# Replacements in a minibinder against a YbaK domain protein

How does a small helical protein grip a surface made mostly of loops, where greasy side chains are mixed with lysines? It has to cover the hydrocarbon without stranding a charge, and it has to replace any hydrogen bonds that it takes from water. That is the problem at this site on a YbaK/aminoacyl-tRNA synthetase-associated domain-containing protein. All structures and binding outcomes here come from computer prediction, not from measurement.

The target sequence: MPTTFKTRVTELLDSKGIKYRLLSHDKEVFTCEEAAKIRGVVLEEMVKCILLIDKDNKYVLAALLADKKLDPRKAAESAGTKRLSFATKEQIKEVLGYTMGAVPPFVFDADVKVVFDDEVIKKERISISSGDTRSGLELSPKDLIGLIKPIRGDIKKD

The starting binder, 80 residues long: GKKLTREQIKKLIEIAKLVAPGVPDWDEYEDEIIEEILKLEDPKEAIKYLEEFLKEHSLMEITEEILKKLNEKIKKYLEE

Backbone model:
Amino acid sequence: MPTTFKTRVTELLDSKGIKYRLLSHDKEVFTCEEAAKIRGVVLEEMVKCILLIDKDNKYVLAALLADKKLDPRKAAESAGTKRLSFATKEQIKEVLGYTMGAVPPFVFDADVKVVFDDEVIKKERISISSGDTRSGLELSPKDLIGLIKPIRGDIKKD
Amino acid sequence: GKKLTREQIKKLIEIAKLVAPGVPDWDEYEDEIIEEILKLEDPKEAIKYLEEFLKEHSLMEITEEILKKLNEKIKKYLEE
Repeated sequence: MPTTFKTRVTELLDSKGIKYRLLSHDKEVFTCEEAAKIRGVVLEEMVKCILLIDKDNKYVLAALLADKKLDPRKAAESAGTKRLSFATKEQIKEVLGYTMGAVPPFVFDADVKVVFDDEVIKKERISISSGDTRSGLELSPKDLIGLIKPIRGDIKKD
Repeated sequence: GKKLTREQIKKLIEIAKLVAPGVPDWDEYEDEIIEEILKLEDPKEAIKYLEEFLKEHSLMEITEEILKKLNEKIKKYLEE
């Protein structure tokens, strides 16, 4: 029997009948540049996810195209808070259950606002982390947004 | 000590990247690092800030040897 690759993310997508292409590889990758190279995708169609925290310990997960830089002030405005700082690697693991460098835009067991940059929504096709350092998932942003129902806004630096 | 300039802080960040390269997405943090270090009056505070940043955001273990190397390279640069 062939071994089927599974993460909580792929299990969710499978359960919803959402089509995706698995981009698996043997080497662990932790950066968007490494992932793009080994998976054969471009940064302009790859989604990176950044966990942020406000002064009241409320979390925001920001998703934007990997070729852009996040503007934490714009992310705060979209999320309805004043100031966001970058979460530590320990907070990413504790809150989301993911390893830093392999964060998909899915939140399962935590109170985290998810915000998507408007440019992600406009793509025909994107790639995301699977939640595992050895694979990515290529899928339609429309399917992703229908499932996640994120806050939308302009959160990238100009 | 004298307050660090933006250009000096950028160089310190370059040194940190070379000494401890395990931070994913360094580019996302650079503006915040610069803004916070610009508030500091003493280069020793800047070194401490970078040490703490690496401990919080690097996938690699930040050992005492790494911290000594960081401190040494930054002090050497600032004495030039």

Helix 2 of the binder brings E28 to the target's K48 and I50, Y29 and E32 to its F86, and D31 to its K157. The end of helix 3 and the following loop run past the target's T88 and K89 toward F30 and M100. Every replacement is in the binder, and each mutant is compared with the template, meaning the best design so far.

## D27→E and E56→R

On this prediction, D27→E with E56→R would make binding much weaker. In the template, D27 only grazes the target's K69, while E56 rests against target T88 and shares a main-chain hydrogen bond with K89. The mutant cannot be placed reliably, so I can't say whether the longer acid or the reversed charge is responsible. The starting design remains the template.

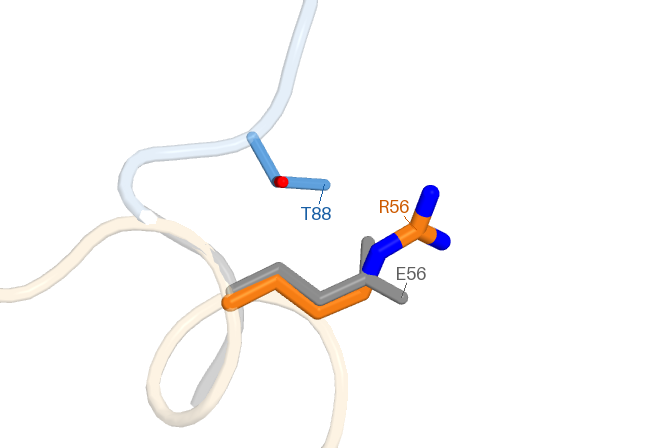
E56→R beside target T88, with the old side chain gray, the new one orange and target residues blue, as in all the close-ups. Throughout, dashed lines are the polar contacts of just the one model drawn; the text goes by what most predictions agree on, which may be fewer bonds.

## D27→G and S58→T

The predicted affinity conferred by D27→G and S58→T trails the template's by a wide margin. S58 normally uses its backbone to hydrogen-bond to the target's K89. Glycine may loosen helix 2, and threonine's branch may constrain the loop, but with no trustworthy pose for the mutant, both are guesses. Neither replacement is kept.

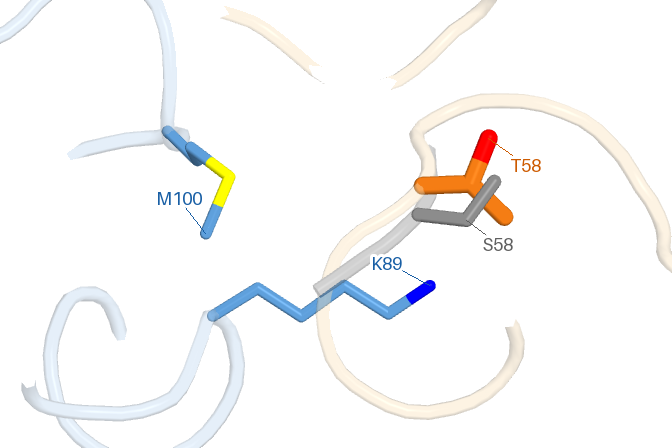
S58→T with target K89 and M100.

## E28→D and H57→F

Assuming the binder acquires E28→D and H57→F, the complex is expected to be more stable. The shorter acid gives up target F86 but retains the salt bridge to K48, the contact with I50 and the hydrogen bond to L70's backbone. At the end of helix 3, where histidine merely brushed the target, phenylalanine lies against F86, A87 and T88. Binder D25 also gains a hydrogen bond to the backbone of target C32.

I suspect the nonpolar ring suits this patch better, though the two replacements aren't tested apart. This mutant becomes the template.

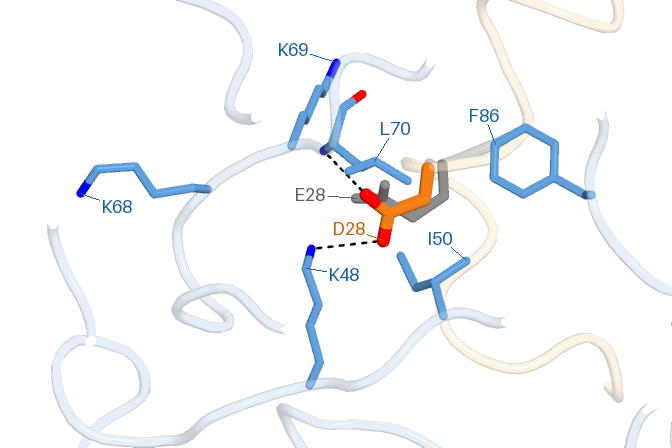
E28→D among target K48, I50, K68, K69, L70 and F86.

## F57→E and L59→K

I'd call F57→E with L59→K a heavy loser for predicted binding. The template covers the target's F86, A87 and T88 with F57, and its F30 with L59. Putting charges at both positions plausibly makes this surface costly to bury, although the mutant yields no dependable pose to inspect. The template stands.

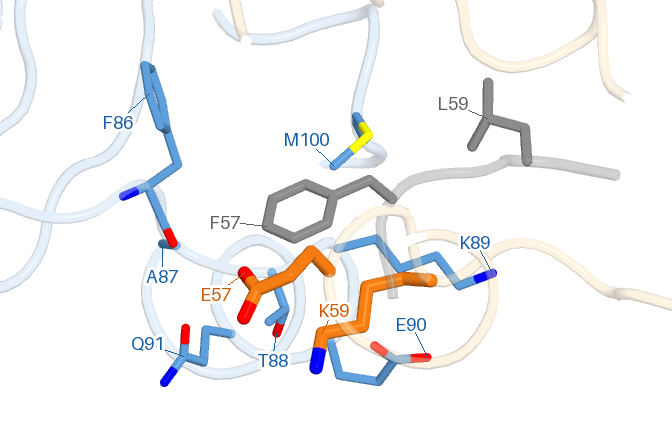
F57→E and L59→K laid onto the earlier design's pose, near target F86, A87, T88, K89 and M100.

## D28→Q and Y29→H

Incorporating D28→Q and Y29→H is predicted to reduce affinity sharply. Glutamine lacks the charge that pairs D28 with the target's K48, and histidine offers target F86 a smaller, more polar ring than tyrosine does. Either could matter, and the model finds no convincing placement for the mutant. Both are dropped.

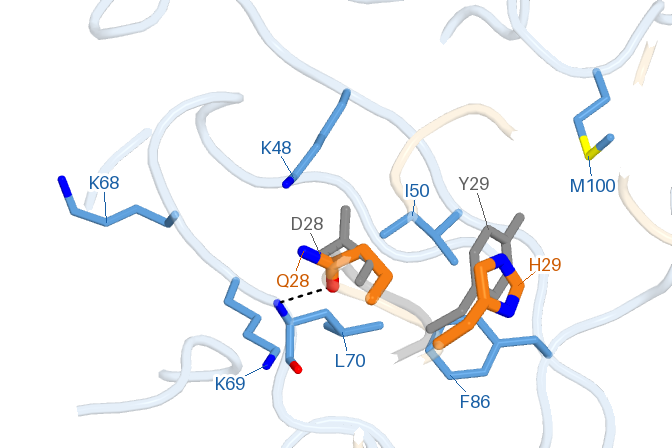
D28→Q and Y29→H with target residues including K48, I50, L70 and F86.

## E56→K and L59→A

On this prediction, E56→K with L59→A would strengthen binding. Lysine keeps the contact with target T88 and the main-chain bond to K89. Alanine, small as it is, touches both F30 and M100 of the target, where leucine met only F30, and binder M60 now reaches F30 too. Perhaps less bulk lets the loop settle closer.

Binder D25 moves against target I50, losing its bond to C32 but escaping the like charge of E33, and binder E36 loses its salt bridge to target R83. The gain can't be assigned to one change, and both go into the template.

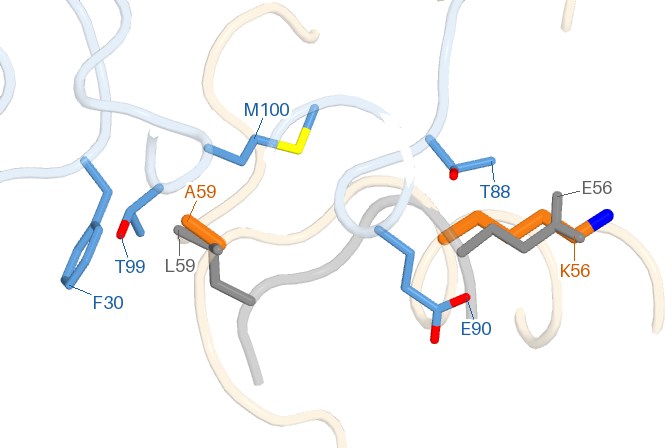
E56→K and L59→A near target F30, T88, E90 and M100.

## K56→R and F57→M

The affinity computed for K56→R with F57→M falls short of the template's. Arginine preserves the contacts with target T88 and K89. In the current template F57 spans the target's F86, T88 and M100, whereas methionine keeps the last two and trades F86 for A87. Losing the contact between aromatic rings is a reasonable explanation, though arginine may contribute. The template keeps K56 and F57.

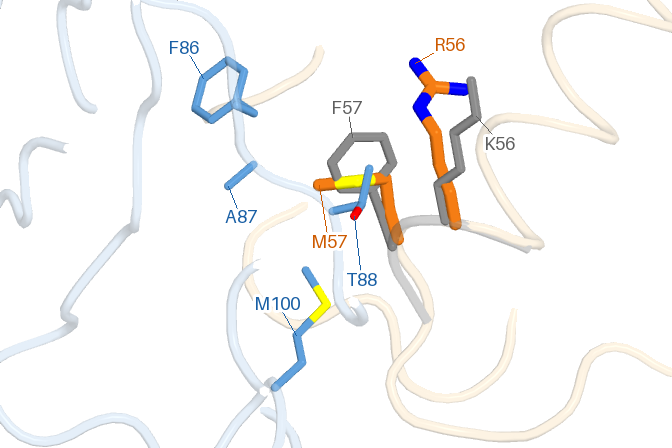
F57→M and K56→R against target F86, A87, T88 and M100.

## K56→Q and F57→T

With K56→Q and F57→T in the binder, the modelled complex is far less stable. Glutamine still meets target T88 and bonds to K89 through the main chain. Threonine, however, leaves F86 and T88 and scarcely reaches M100, and the whole pose shifts. I infer that position 57 needs more nonpolar surface than threonine can offer. The mutant is set aside.

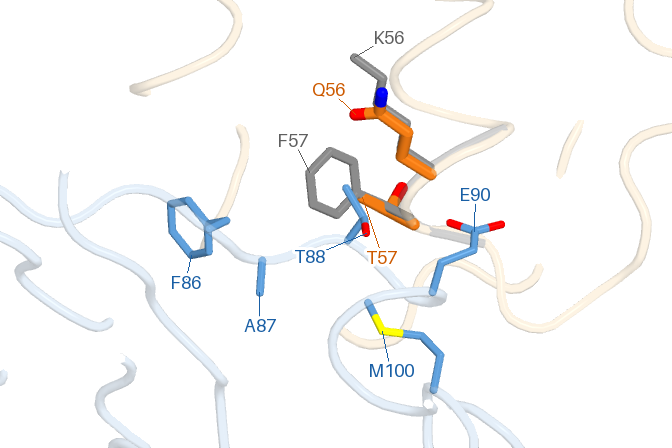
K56→Q and F57→T with target F86, A87, T88, E90 and M100.

## D27→W and K55→Y

I'd count D27→W with K55→Y as a loss in predicted binding. Tryptophan removes an acid from the vicinity of target E33 and lies along D67, K68 and K69, while tyrosine retains the backbone bond to K89. Binder D31 gains a salt bridge to target K69, but binder D25 leaves I50. The new contacts don't account for the decline, although covering charged residues with a large ring may carry a desolvation cost. Neither replacement stays.

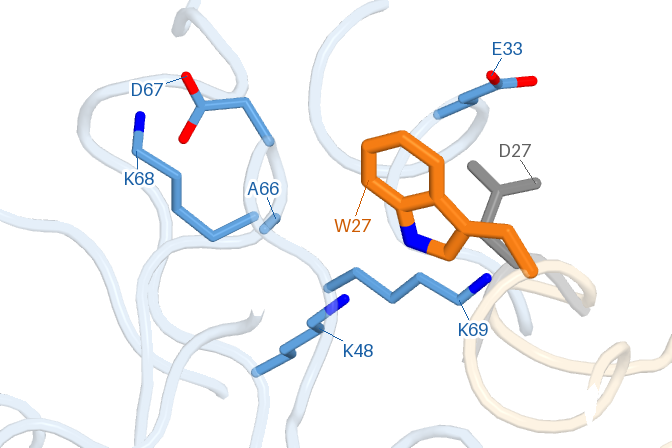
D27→W near target E33, K48, D67, K68 and K69.

## K55→R and S58→E

Incorporating K55→R and S58→E is expected to cut affinity severely. Both positions still hydrogen-bond to target K89 through their backbones, and binder D27 is no longer close to the like charge of target E33. These contacts don't explain so large a loss. Serine may suit the shape of the loop, but that is conjecture. The template is unchanged.

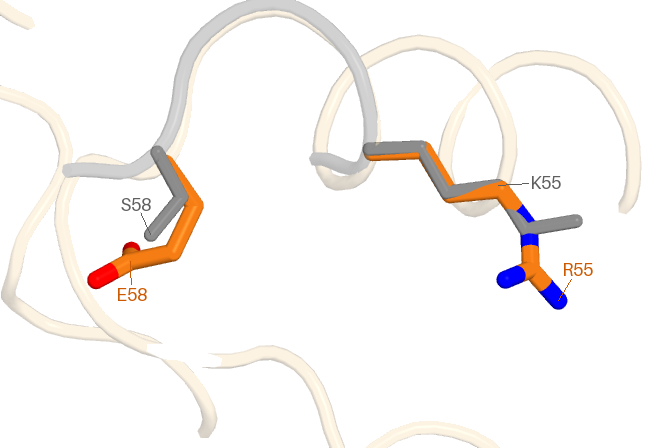
S58→E and K55→R, with no target residue close enough to be drawn.

## Y29→I and S58→L

On this prediction, Y29→I with S58→L would weaken binding. Isoleucine still meets target F86, and leucine keeps the backbone bond to K89. Binder D28 even adds packing against target L70, binder M60 adds a backbone bond to K89, and the repulsion between binder D27 and target E33 disappears. The cost may lie in the quality of the fit to F86 or in the loop's conformation, but the contacts don't reveal it. Y29 and S58 stay.

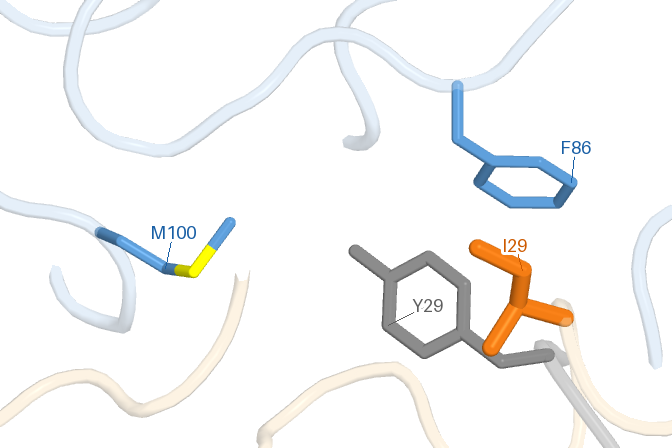
Y29→I beside target F86 and M100.

## D25→N and M60→E

The predicted affinity conferred by D25→N and M60→E exceeds that of the template. Both loop positions keep their target partners, I50 for asparagine and F30 for glutamate, and binder D27 now rests against target K69. A neutral amide may be easier to hold against I50 than a carboxylate, while glutamate can touch F30 with its methylenes and leave its charge in water. Which matters more is unresolved, and both are carried forward.

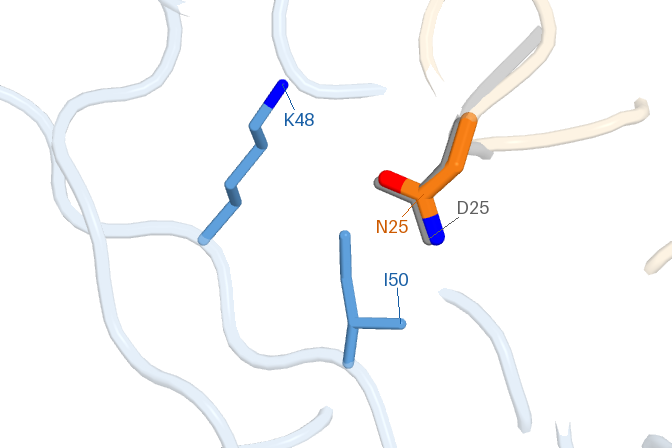
D25→N next to target K48 and I50.

## N25→D and D28→Q

Should the binder acquire N25→D and D28→Q, the complex is predicted to be much less stable. Glutamine touches the target's I50, L70 and F86 and keeps the bond to L70's backbone, but the salt bridge to K48 passes to D25, which leaves I50. Binder D27 loses target K69, and binder E32 loses F86.

Both mutants carrying Q28 fare badly, whereas earlier templates tolerated D25. That suggests K48 is best paired from position 28. The template holds.

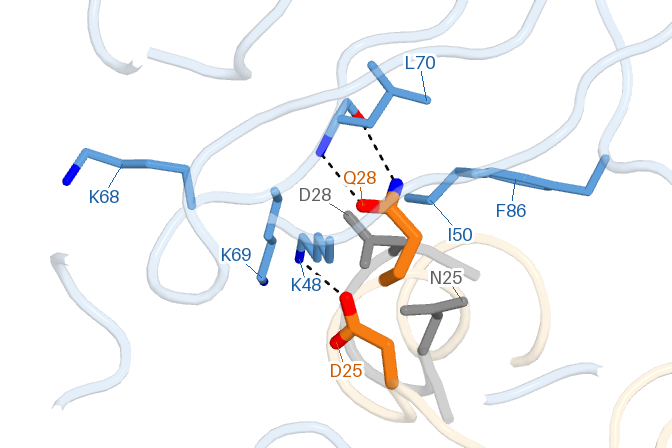
D28→Q and N25→D among target K48, I50, K69, L70 and F86.

## V23→G and A59→R

I'd call V23→G with A59→R a major setback for predicted binding. Position 23 only skims target T31 either way. Arginine keeps alanine's contacts with target F30 and M100, adds G101 and hydrogen-bonds to F30's backbone. Meanwhile binder P24 loses M100 and G101, and binder N25 loses I50. Arginine may be crowding out the proline, or glycine may be slackening its loop. Both replacements are discarded.

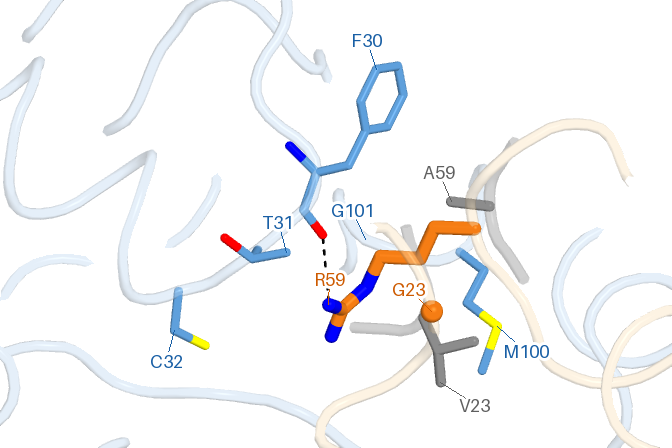
A59→R and V23→G near target F30, T31, C32, M100 and G101.

## E32→A and L54→I

Incorporating E32→A and L54→I should boost affinity, according to the model. Alanine touches target F86 just as glutamate did, while position 54, in helix 3, makes no lasting target contact with either side chain. Alanine favors a helix and removes a charge beside an aromatic ring, and isoleucine could adjust the binder's own packing. The contacts can't decide between these ideas. This mutant takes over as the template.

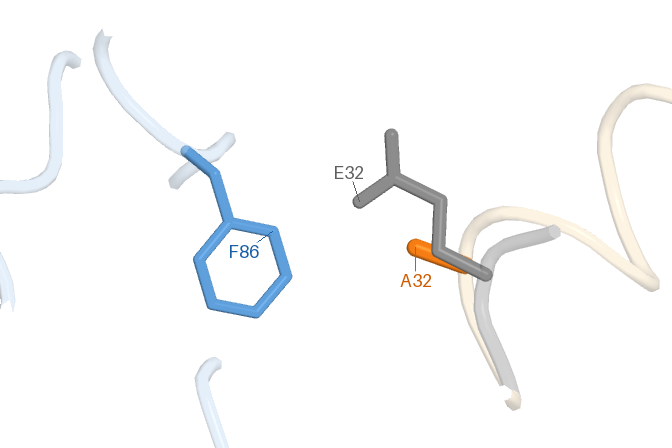
E32→A against target F86.

## E30→Q and S58→E

On this prediction, E30→Q with S58→E would leave binding far weaker. Binder position 30 loses its faint contact with target K69. E58 keeps the backbone bond to K89, but the neighboring A59 comes away from target M100. This is the second large loss involving E58, with a different partner each time, so I suspect it disturbs the loop. The template is retained.

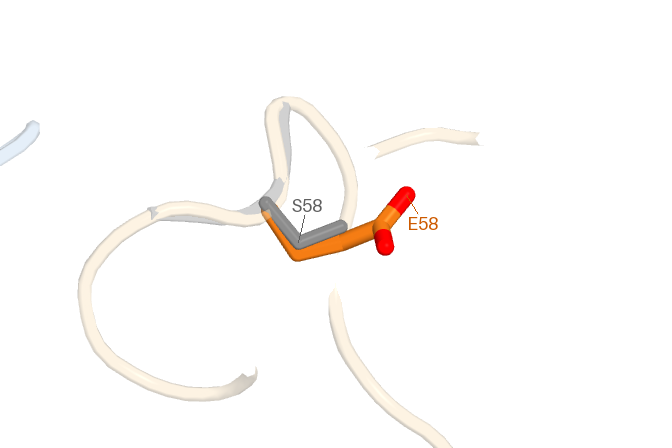
S58→E, with no target residue near enough to show.

## E35→V and E60→P

The computed affinity with E35→V and E60→P lies far below the template's. Position 35 has no steady target partner before or after. Proline abandons target F30 and only brushes K89, and binder A59 loses M100. Proline's restricted backbone probably reshapes the loop, though valine, a poor helix former, could also unsettle helix 2. Neither is adopted.

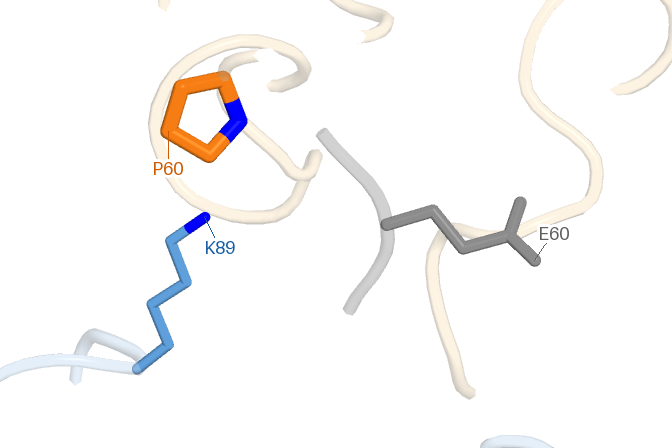
E60→P near target K89, with the old binder laid onto the new pose.

## K56→S and A59→T

Assuming the binder takes on K56→S and A59→T, the predicted complex is less stable. Serine keeps the contacts with target T88 and K89, and threonine those with F30 and M100. Binder P24 gains target T31, but N25 leaves I50 and E60 leaves F30. Threonine's extra bulk may nudge its neighbors, although serine's share is unknown. The template stays.

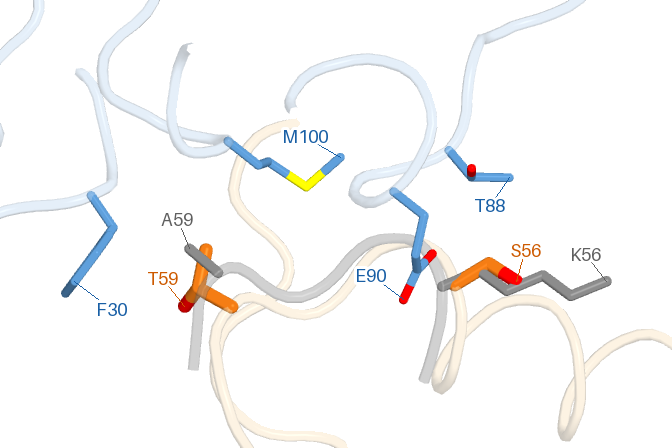
K56→S and A59→T with target F30, T88, E90 and M100.

## The final design

The best design overall is the mutant that introduced E32→A and L54→I, which also inherits D25→N, E28→D, E56→K, H57→F, L59→A and M60→E. Its predicted binding is far better than that of the starting design, and its interface is modelled with confidence.

Its sequence: GKKLTREQIKKLIEIAKLVAPGVPNWDDYEDAIIEEILKLEDPKEAIKYLEEFIKKFSAEEITEEILKKLNEKIKKYLEE

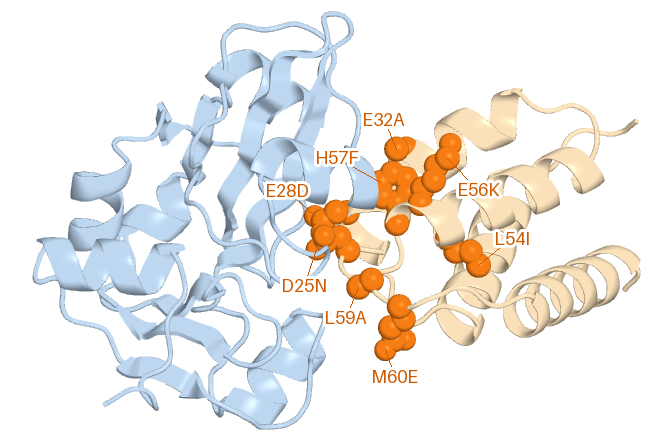
The final complex, with the target pale blue, the binder pale orange and the side chains that differ from the start as orange spheres.

## What this target wants

The predictions favor a nonpolar center with acids paired to nearby lysines, though every replacement was tested with a partner, so individual preferences are inferences. Binder position 57 does best with a large hydrophobic ring, which covers the target's F86, A87, T88 and M100, while binder Y29 and A32 also meet F86. A short acid at position 28 pairs with target K48, touches I50 and bonds to L70's backbone, and binder D31 pairs with target K157.

Binder K55, K56 and S58 hold target K89 through their backbones, yet keeping those bonds does not guarantee good predicted binding. Serine is favored at 58, and alanine at 59 against target F30 and M100. Around them, binder E60 reaches target F30, P24 covers M100 and G101, and a neutral N25 sits against I50.

The predictions argue against a small or charged side chain at 57, glutamine in place of the acid at 28, anything larger than serine at 58, a long basic residue at 59 and proline at 60. They also warn against judging a replacement by its own new contacts, since neighboring residues can lose theirs in the same mutant.